Side-chain swaps in a minibinder modelled against a CFA20 domain-containing protein

Target, a CFA20 domain-containing protein from Tetrapoda: MFKNQYQGGPFVEIFSAQGKNPGAKWRIFGNPSAIWKEYDKETKGFVFVLEGSSQINRMQLPKETRQTLGLIQPFLTLQILVPLGQDFSTELLITDLGNIKRRLYLSTVHKELSVTPLHAKIPLFMIKRKTWCNMCIDLAAFTSEIFRGAIFQSLDGIIISANCKLRKIFTLKSKPQDTAEENGVL

Starting minibinder, 70 residues: DDRRVKKLQKKGVLIIIPDDDDKDSEDTRVFKKMLKLIDKDPRDPNSKEYKELEKLVKKWLIIYEKKKNQ

The two are predicted to dock like this:
């Protein structure tokens, strides 16, 4: 989806509830009435609400499993609110430089890190409920720390599950490509 | 166990910034300024908002890298 788009700028917008048709590029799973757009007084703008069973009610980008996003900026930010007494989960599909696809399962329900060659269950200990939060993830650092020998290439899939309110998802640029100067050769 | 995840969180690799948290840390102030510009969805590289956002993202990355290397 983003493979042929310029990603050399400061950010890439993946989702905004303020958009003309925010869910148009996303595949919606489960009960259609469990995912809706509403005005949020706290943020003074529109948000998506994902309610009900987290195993059933989800939104996925891209729509088709054989497609990939091709998002190369390594800092992913989600603007979310998790209701009191509820849990948040997101699944991220990353691709490394060896073209190996690996899945990160970030969730408040996970109690400990669990890693296999292609999957990692990552606990989210620090999410404050009832408050809008910006969750920022360095995908490059996560990839190298969680999967030994892996180097981040792209974020290729995102799943957001109930229960949360979702306002915006975007990536941020990494450092400028001045590594040749740091190596002292040019 | 949890030590690897806590290490990543301590380095700021996974950070959570609540909107109601009025901390004066430089990275939080810069990040919140970035958010205001991102909400304007600046797409024109010649616009003031785009150029200011580029500057703020570079500033934030410098602060981030210092924390990660502690």

The site on the target comprised a stretch of strand running from C133 to D138, a largely apolar flank that included L113, P123, F125 and F142, and a second flank formed by P10, F11, F75, F170 and L172. The starting binder paired its own strand with that stretch through backbone hydrogen bonds, laid helix 1 against the first flank, and covered the second with helices 2 and 3. Nothing was assayed; all structures and effects on binding were a model's predictions. Each mutant was made from, and compared with, the current lead, initially the starting design. Swaps always refer to binder residues.

(1) For binding to the target, I17->L + I38->E was predicted to be strongly detrimental. In helix 2, I38 had rested against target F11, K168 and F170. Glutamate kept these neighbours and formed a salt bridge with K168, but placed a negative charge among aromatic rings and near target E13, a plausible source of the loss. In the strand, L17 retained backbone pairing with target N134 but lost a further hydrogen bond to it. The swaps were not tested apart, and neither was kept.

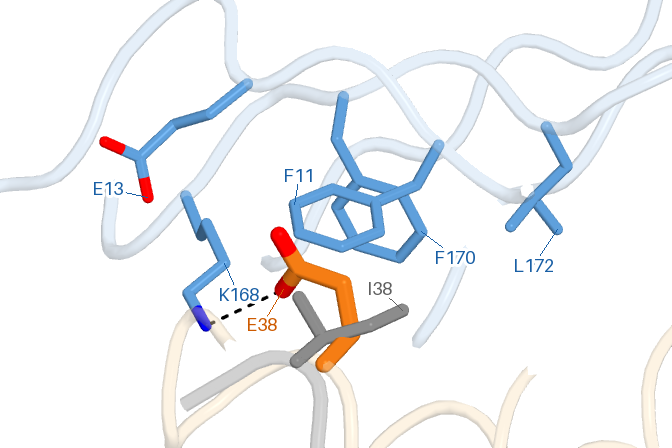
I38->E beside target F11, E13, K168 and F170, with the old side chain in gray, the new one in orange and target residues in blue. These views use one predicted model apiece and draw its polar contacts as dashes; a bond that most other predictions lack is treated as absent in the text.

(2) Y50->F made predicted binding no different, and the current lead stood. Either ring at this helix 3 position lay against target P10, suggesting that the tyrosine hydroxyl added little to the contact.

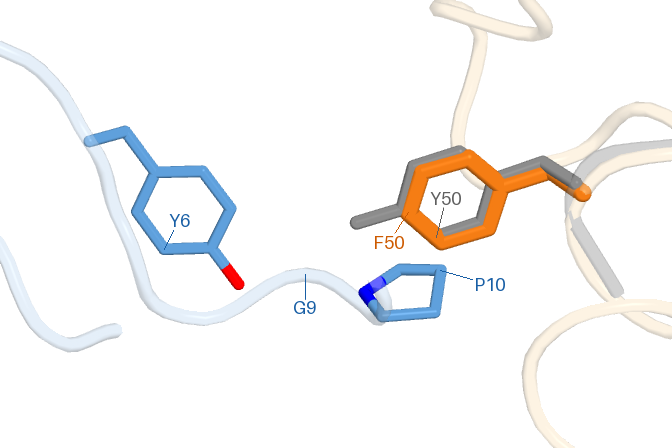
Y50->F with target Y6, G9 and P10.

(3) The computed outcome of I15->F for engagement of the target was essentially no change. Both strand residues touched target C136 and paired with its backbone, a bond that needs no particular side chain. Elsewhere, binder K11 gained a salt bridge with target E145 while some apolar contacts lapsed. I15 was retained.

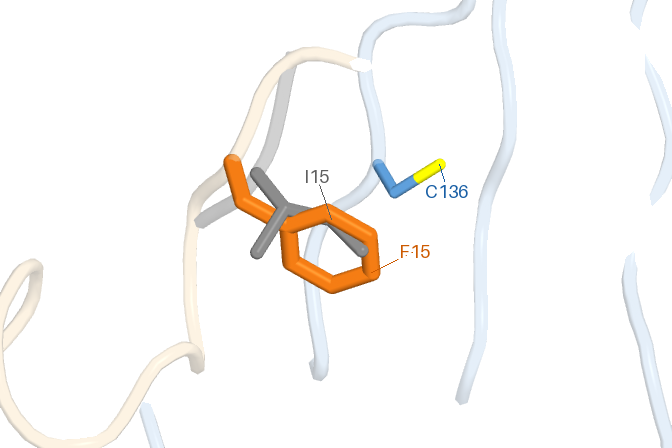
I15->F next to target C136.

(4) The modelled effect of L14->F on binding was positive. From the binder strand, leucine had contacted target M135, I137 and F142. Phenylalanine preserved those contacts and also reached target L106, L124 and M126. The larger ring probably filled this hydrophobic pocket more completely, outweighing contacts lost elsewhere, such as that of binder I16 with target I127. This mutant became the current lead.

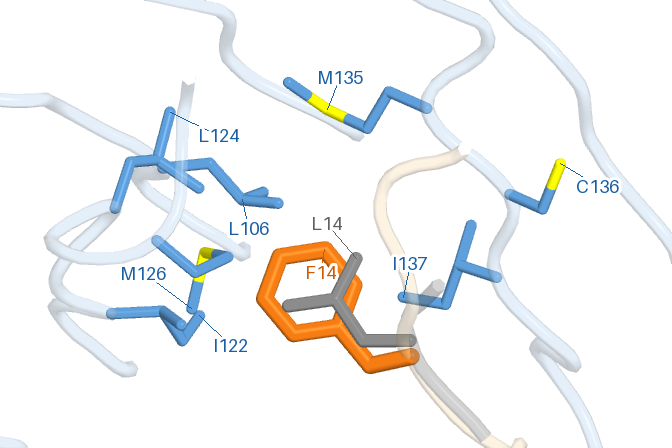
L14->F among target L106, L124, M126, M135 and I137.

(5) Predicted binding by the D1->S + D2->N mutant surpassed that of the current lead. At the binder's N terminus, D1 had made no stable contact, and S1 only grazed target L113. D2, at the start of helix 1, had merely brushed the target, whereas N2 hydrogen-bonded to the backbone of target K111 and L113 and settled against E112 and F125. An amide can donate hydrogen bonds that a carboxylate cannot, and removing negative charge near target E112 may also have helped, although neither swap was tested alone. Both joined F14 in the current lead.

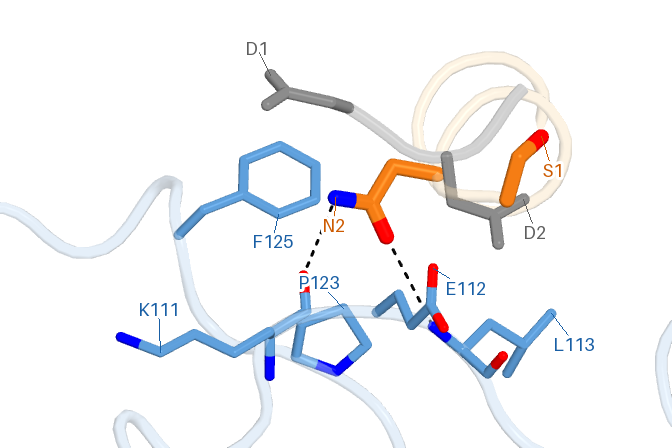
D1->S + D2->N with target K111, E112, L113 and F125.

(6) For binding to the target, F14->E + E54->K was computed to be detrimental. E14 made a backbone hydrogen bond with target C136 but gave up all of the ring's pocket contacts, as might be expected of a charged group facing apolar residues. In helix 3, K54 stayed against target P10 and added a salt bridge with target E182. Vacating the pocket seemed the likelier cause of the decline, and the pair was discarded.

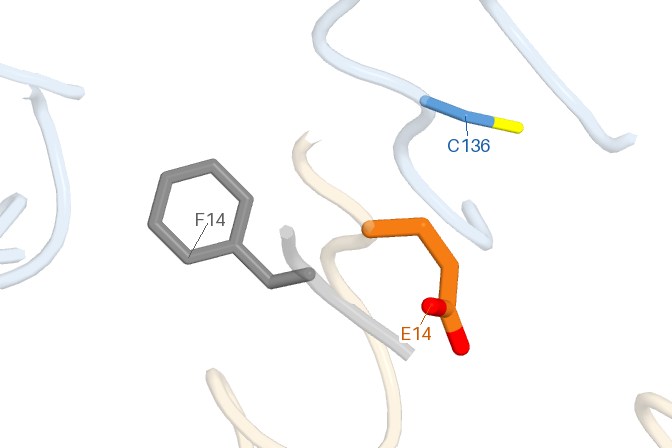
F14->E near target C136, with the old binder laid onto the new pose.

(7) V5->I left modelled binding about the same. In helix 1, valine already sat against target L113, P123 and F125. The extra carbon of isoleucine extended the contact to target F142 without evident benefit, so V5 stayed.

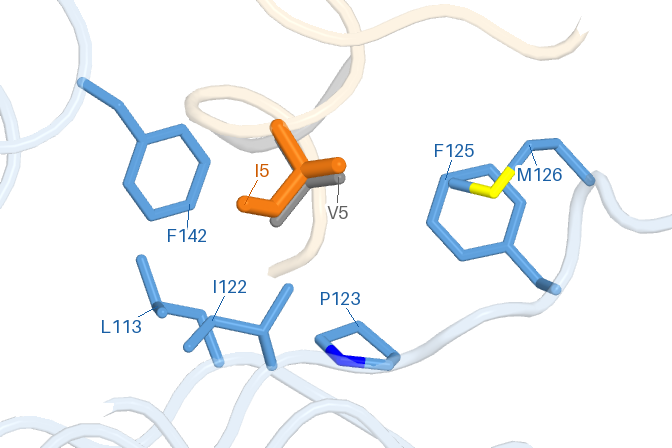
V5->I among target L113, P123, F125 and F142.

(8) The predicted outcome of F31->Y for engagement of the target was no appreciable change. This helix 2 ring remained against target N134 and C136, while its contact with target T77 became a hydrogen bond. That bond may only have repaid the cost of taking the hydroxyl out of water. The swap was not adopted.

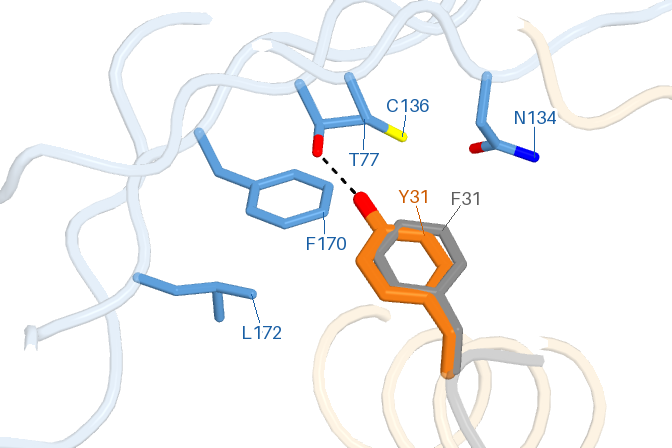
F31->Y with target T77, N134 and C136.

(9) The effect of V13->I + M34->F on binding was neutral in the model. Just before the binder strand, I13 kept valine's backbone bond with target D138 and its contacts with target A141 and F142. In helix 2, F34 met target L172 as methionine had. Both positions appeared to accept extra apolar bulk without profiting from it, and the current lead was unchanged.

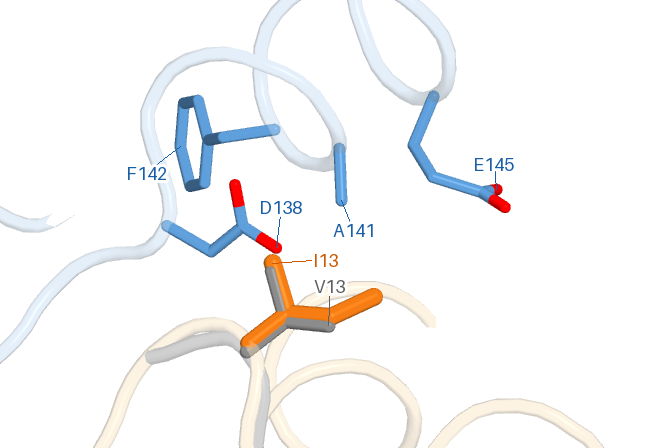
V13->I beside target D138, A141 and F142.

(10) Computed binding by the K6->L + K7->P mutant trailed that of the current lead. In helix 1, K6 had leaned on target F125, whereas L6 touched target P123. Position 7 had no lasting target contact before or after, but proline lacks the amide hydrogen that a helix uses and may have distorted this one. Consistent with that, binder N2 lost its hydrogen bond to target K111 and its contacts with target E112 and F125. A contribution from leucine could not be excluded, and both swaps were dropped.

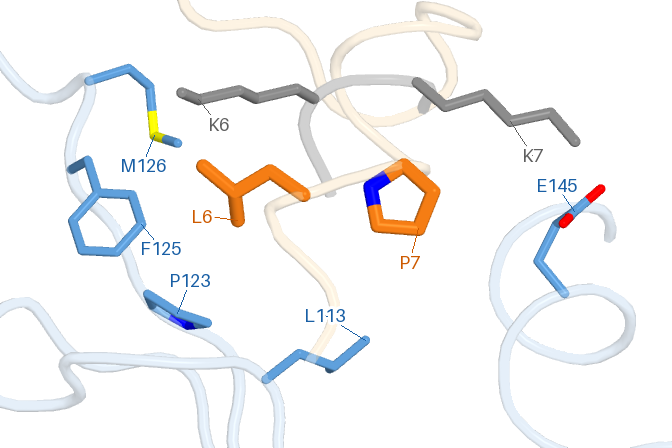
K6->L + K7->P with target L113, P123 and F125.

(11) For binding to the target, K6->V + M34->V was predicted to be neutral. V6 maintained the contact with target F125, and V34 that with target L172. The lysine charge at position 6 thus appeared dispensable, adding to the suspicion on proline in the preceding mutant. Neither valine was carried forward.

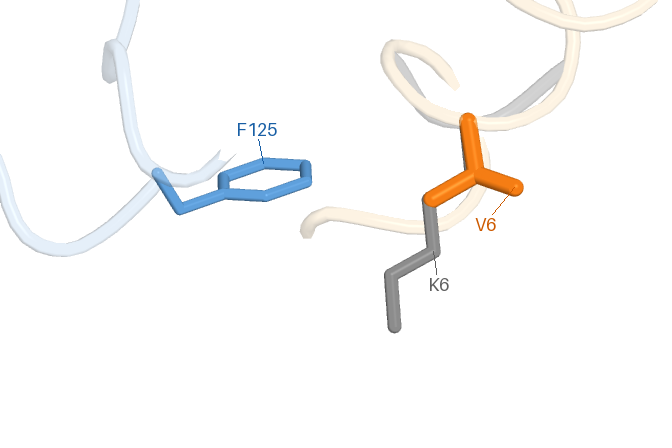
K6->V next to target F125.

(12) I15->Q made no real difference to computed binding and was not kept. Glutamine preserved the backbone pairing with target C136. Together with the earlier phenylalanine, this suggested that strand position 15 worked mainly through its main chain.

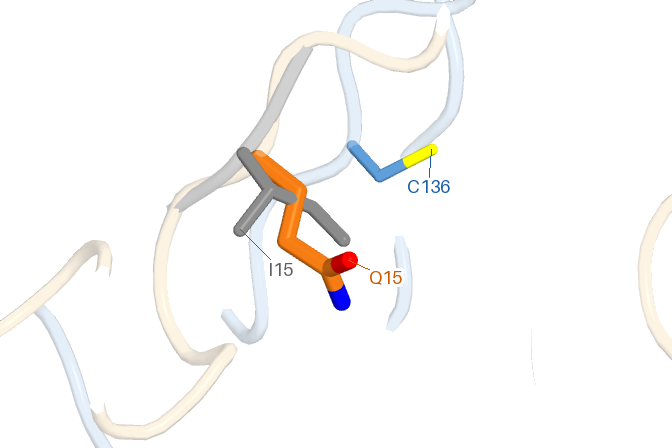
I15->Q beside target C136.

(13) The modelled outcome of R4->L for engagement of the target was little or no change. In helix 1, arginine had contacted target L113 and hydrogen-bonded to the backbone of target E145. Leucine kept the first contact and traded the bond for an apolar contact with target I146, while binder K7 formed a salt bridge with E145. These changes may have offset one another, and R4 remained.

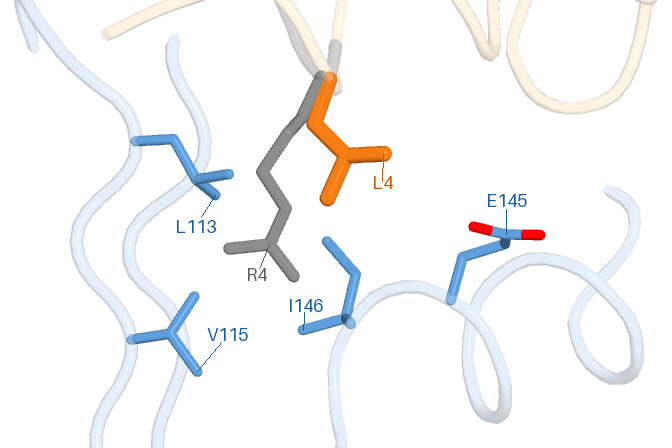
R4->L with target L113, V115, E145 and I146.

(14) The predicted effect of I38->L + L53->D on binding was strongly negative. L38 still met target F11 and F170 but no longer K168. In helix 3, L53 had nestled against target P10 and F11, which aspartate scarcely reached. Placing a short, charged side chain at this apolar patch was probably costly, although the altered branching at position 38 could also have mattered. The current lead was retained.

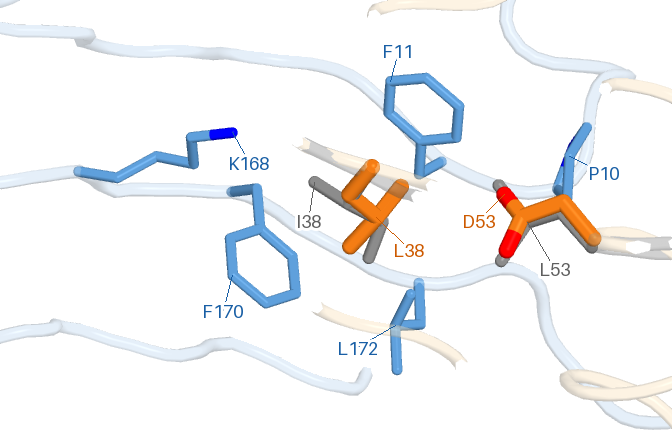
I38->L + L53->D among target P10, F11, K168 and F170.

(15) Modelled binding by the I62->V mutant resembled that of the current lead. Neither side chain at this helix 3 position made a persistent contact with the target, which presumably explained the indifference to trimming it. The swap was set aside.

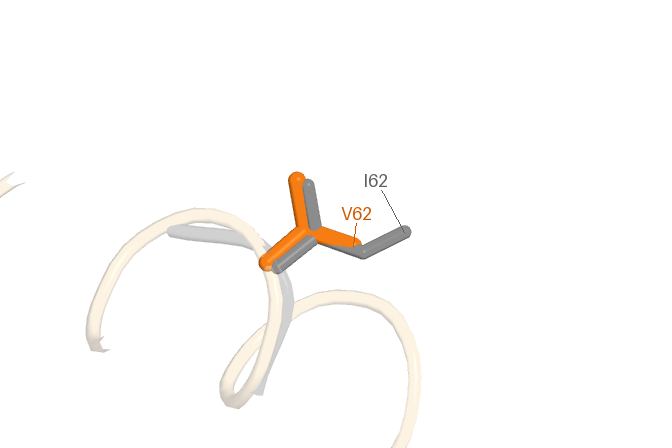
I62->V, with no target residue near enough to be drawn.

(16) For binding to the target, D19->E was computed to be neutral. In the loop after the binder strand, the longer acid reproduced aspartate's backbone bond and contact with target W132, and its hydrogen bond to target N134. Binder D20 gained a hydrogen bond to target T131 to no clear advantage, and D19 stayed.

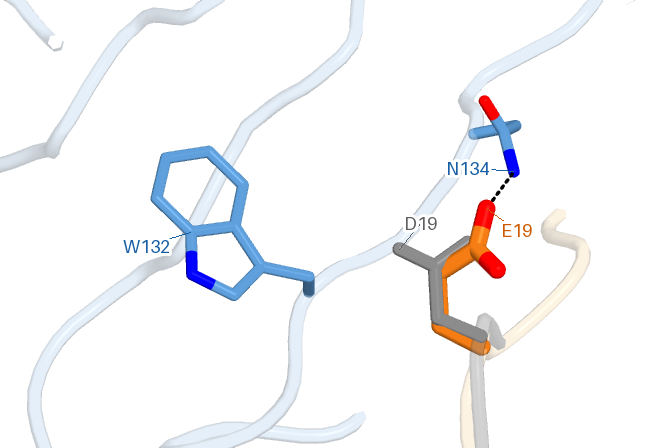
D19->E with target W132 and N134.

(17) I17->M + D19->A left predicted binding much as it was. M17 still paired with the backbone of target N134 and touched target C136, and A19 kept the backbone bond and contact with target W132. Each position lost a further hydrogen bond to N134, so those bonds appeared expendable while the main-chain pairing held. Neither swap was adopted.

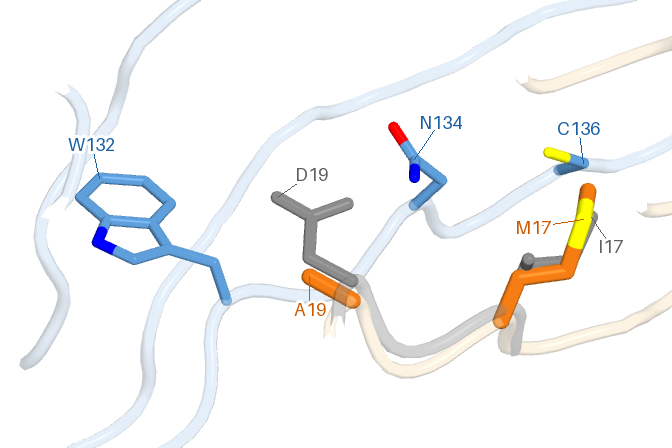
I17->M + D19->A along target W132, N134 and C136.

The best design overall was mutant 5, which carried D1->S + D2->N + L14->F. It was predicted to bind better than the starting design, and its interface was modelled with confidence.

Final sequence: SNRRVKKLQKKGVFIIIPDDDDKDSEDTRVFKKMLKLIDKDPRDPNSKEYKELEKLVKKWLIIYEKKKNQ

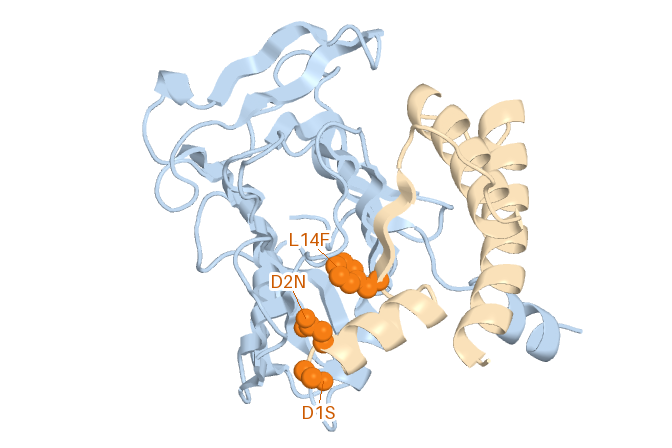
The whole final complex, with the target in pale blue, the binder in pale orange and the side chains from D1->S + D2->N + L14->F as orange spheres.

Taken together, the predictions favored a binder whose positions 13, 15, 17 and 19 paired through the backbone with target D138, C136, N134 and W132. Side chains there had some latitude, particularly at 15 and 19. Binder position 14 was more selective: phenylalanine outperformed leucine in the pocket lined by target L106, L124, M126, M135, I137 and F142, the only gain traced to a single swap. At the N terminus, the uncharged pair S1 and N2 was preferred to two aspartates, with N2 bonding to the backbone of the target loop at K111 and L113.

On the other flank, the predictions favored keeping apolar binder I38 and L53 against the patch formed by target P10, F11 and F170. Both large losses involved replacing I38 and bringing an acid to that patch, though each came from paired swaps. Acidic residues at binder positions 14, 38 and 53, and proline within helix 1, therefore appeared best avoided. The apolar or aromatic alternatives tried at binder positions 4, 5, 31, 34, 50 and 62 were tolerated but brought no predicted gain in binding.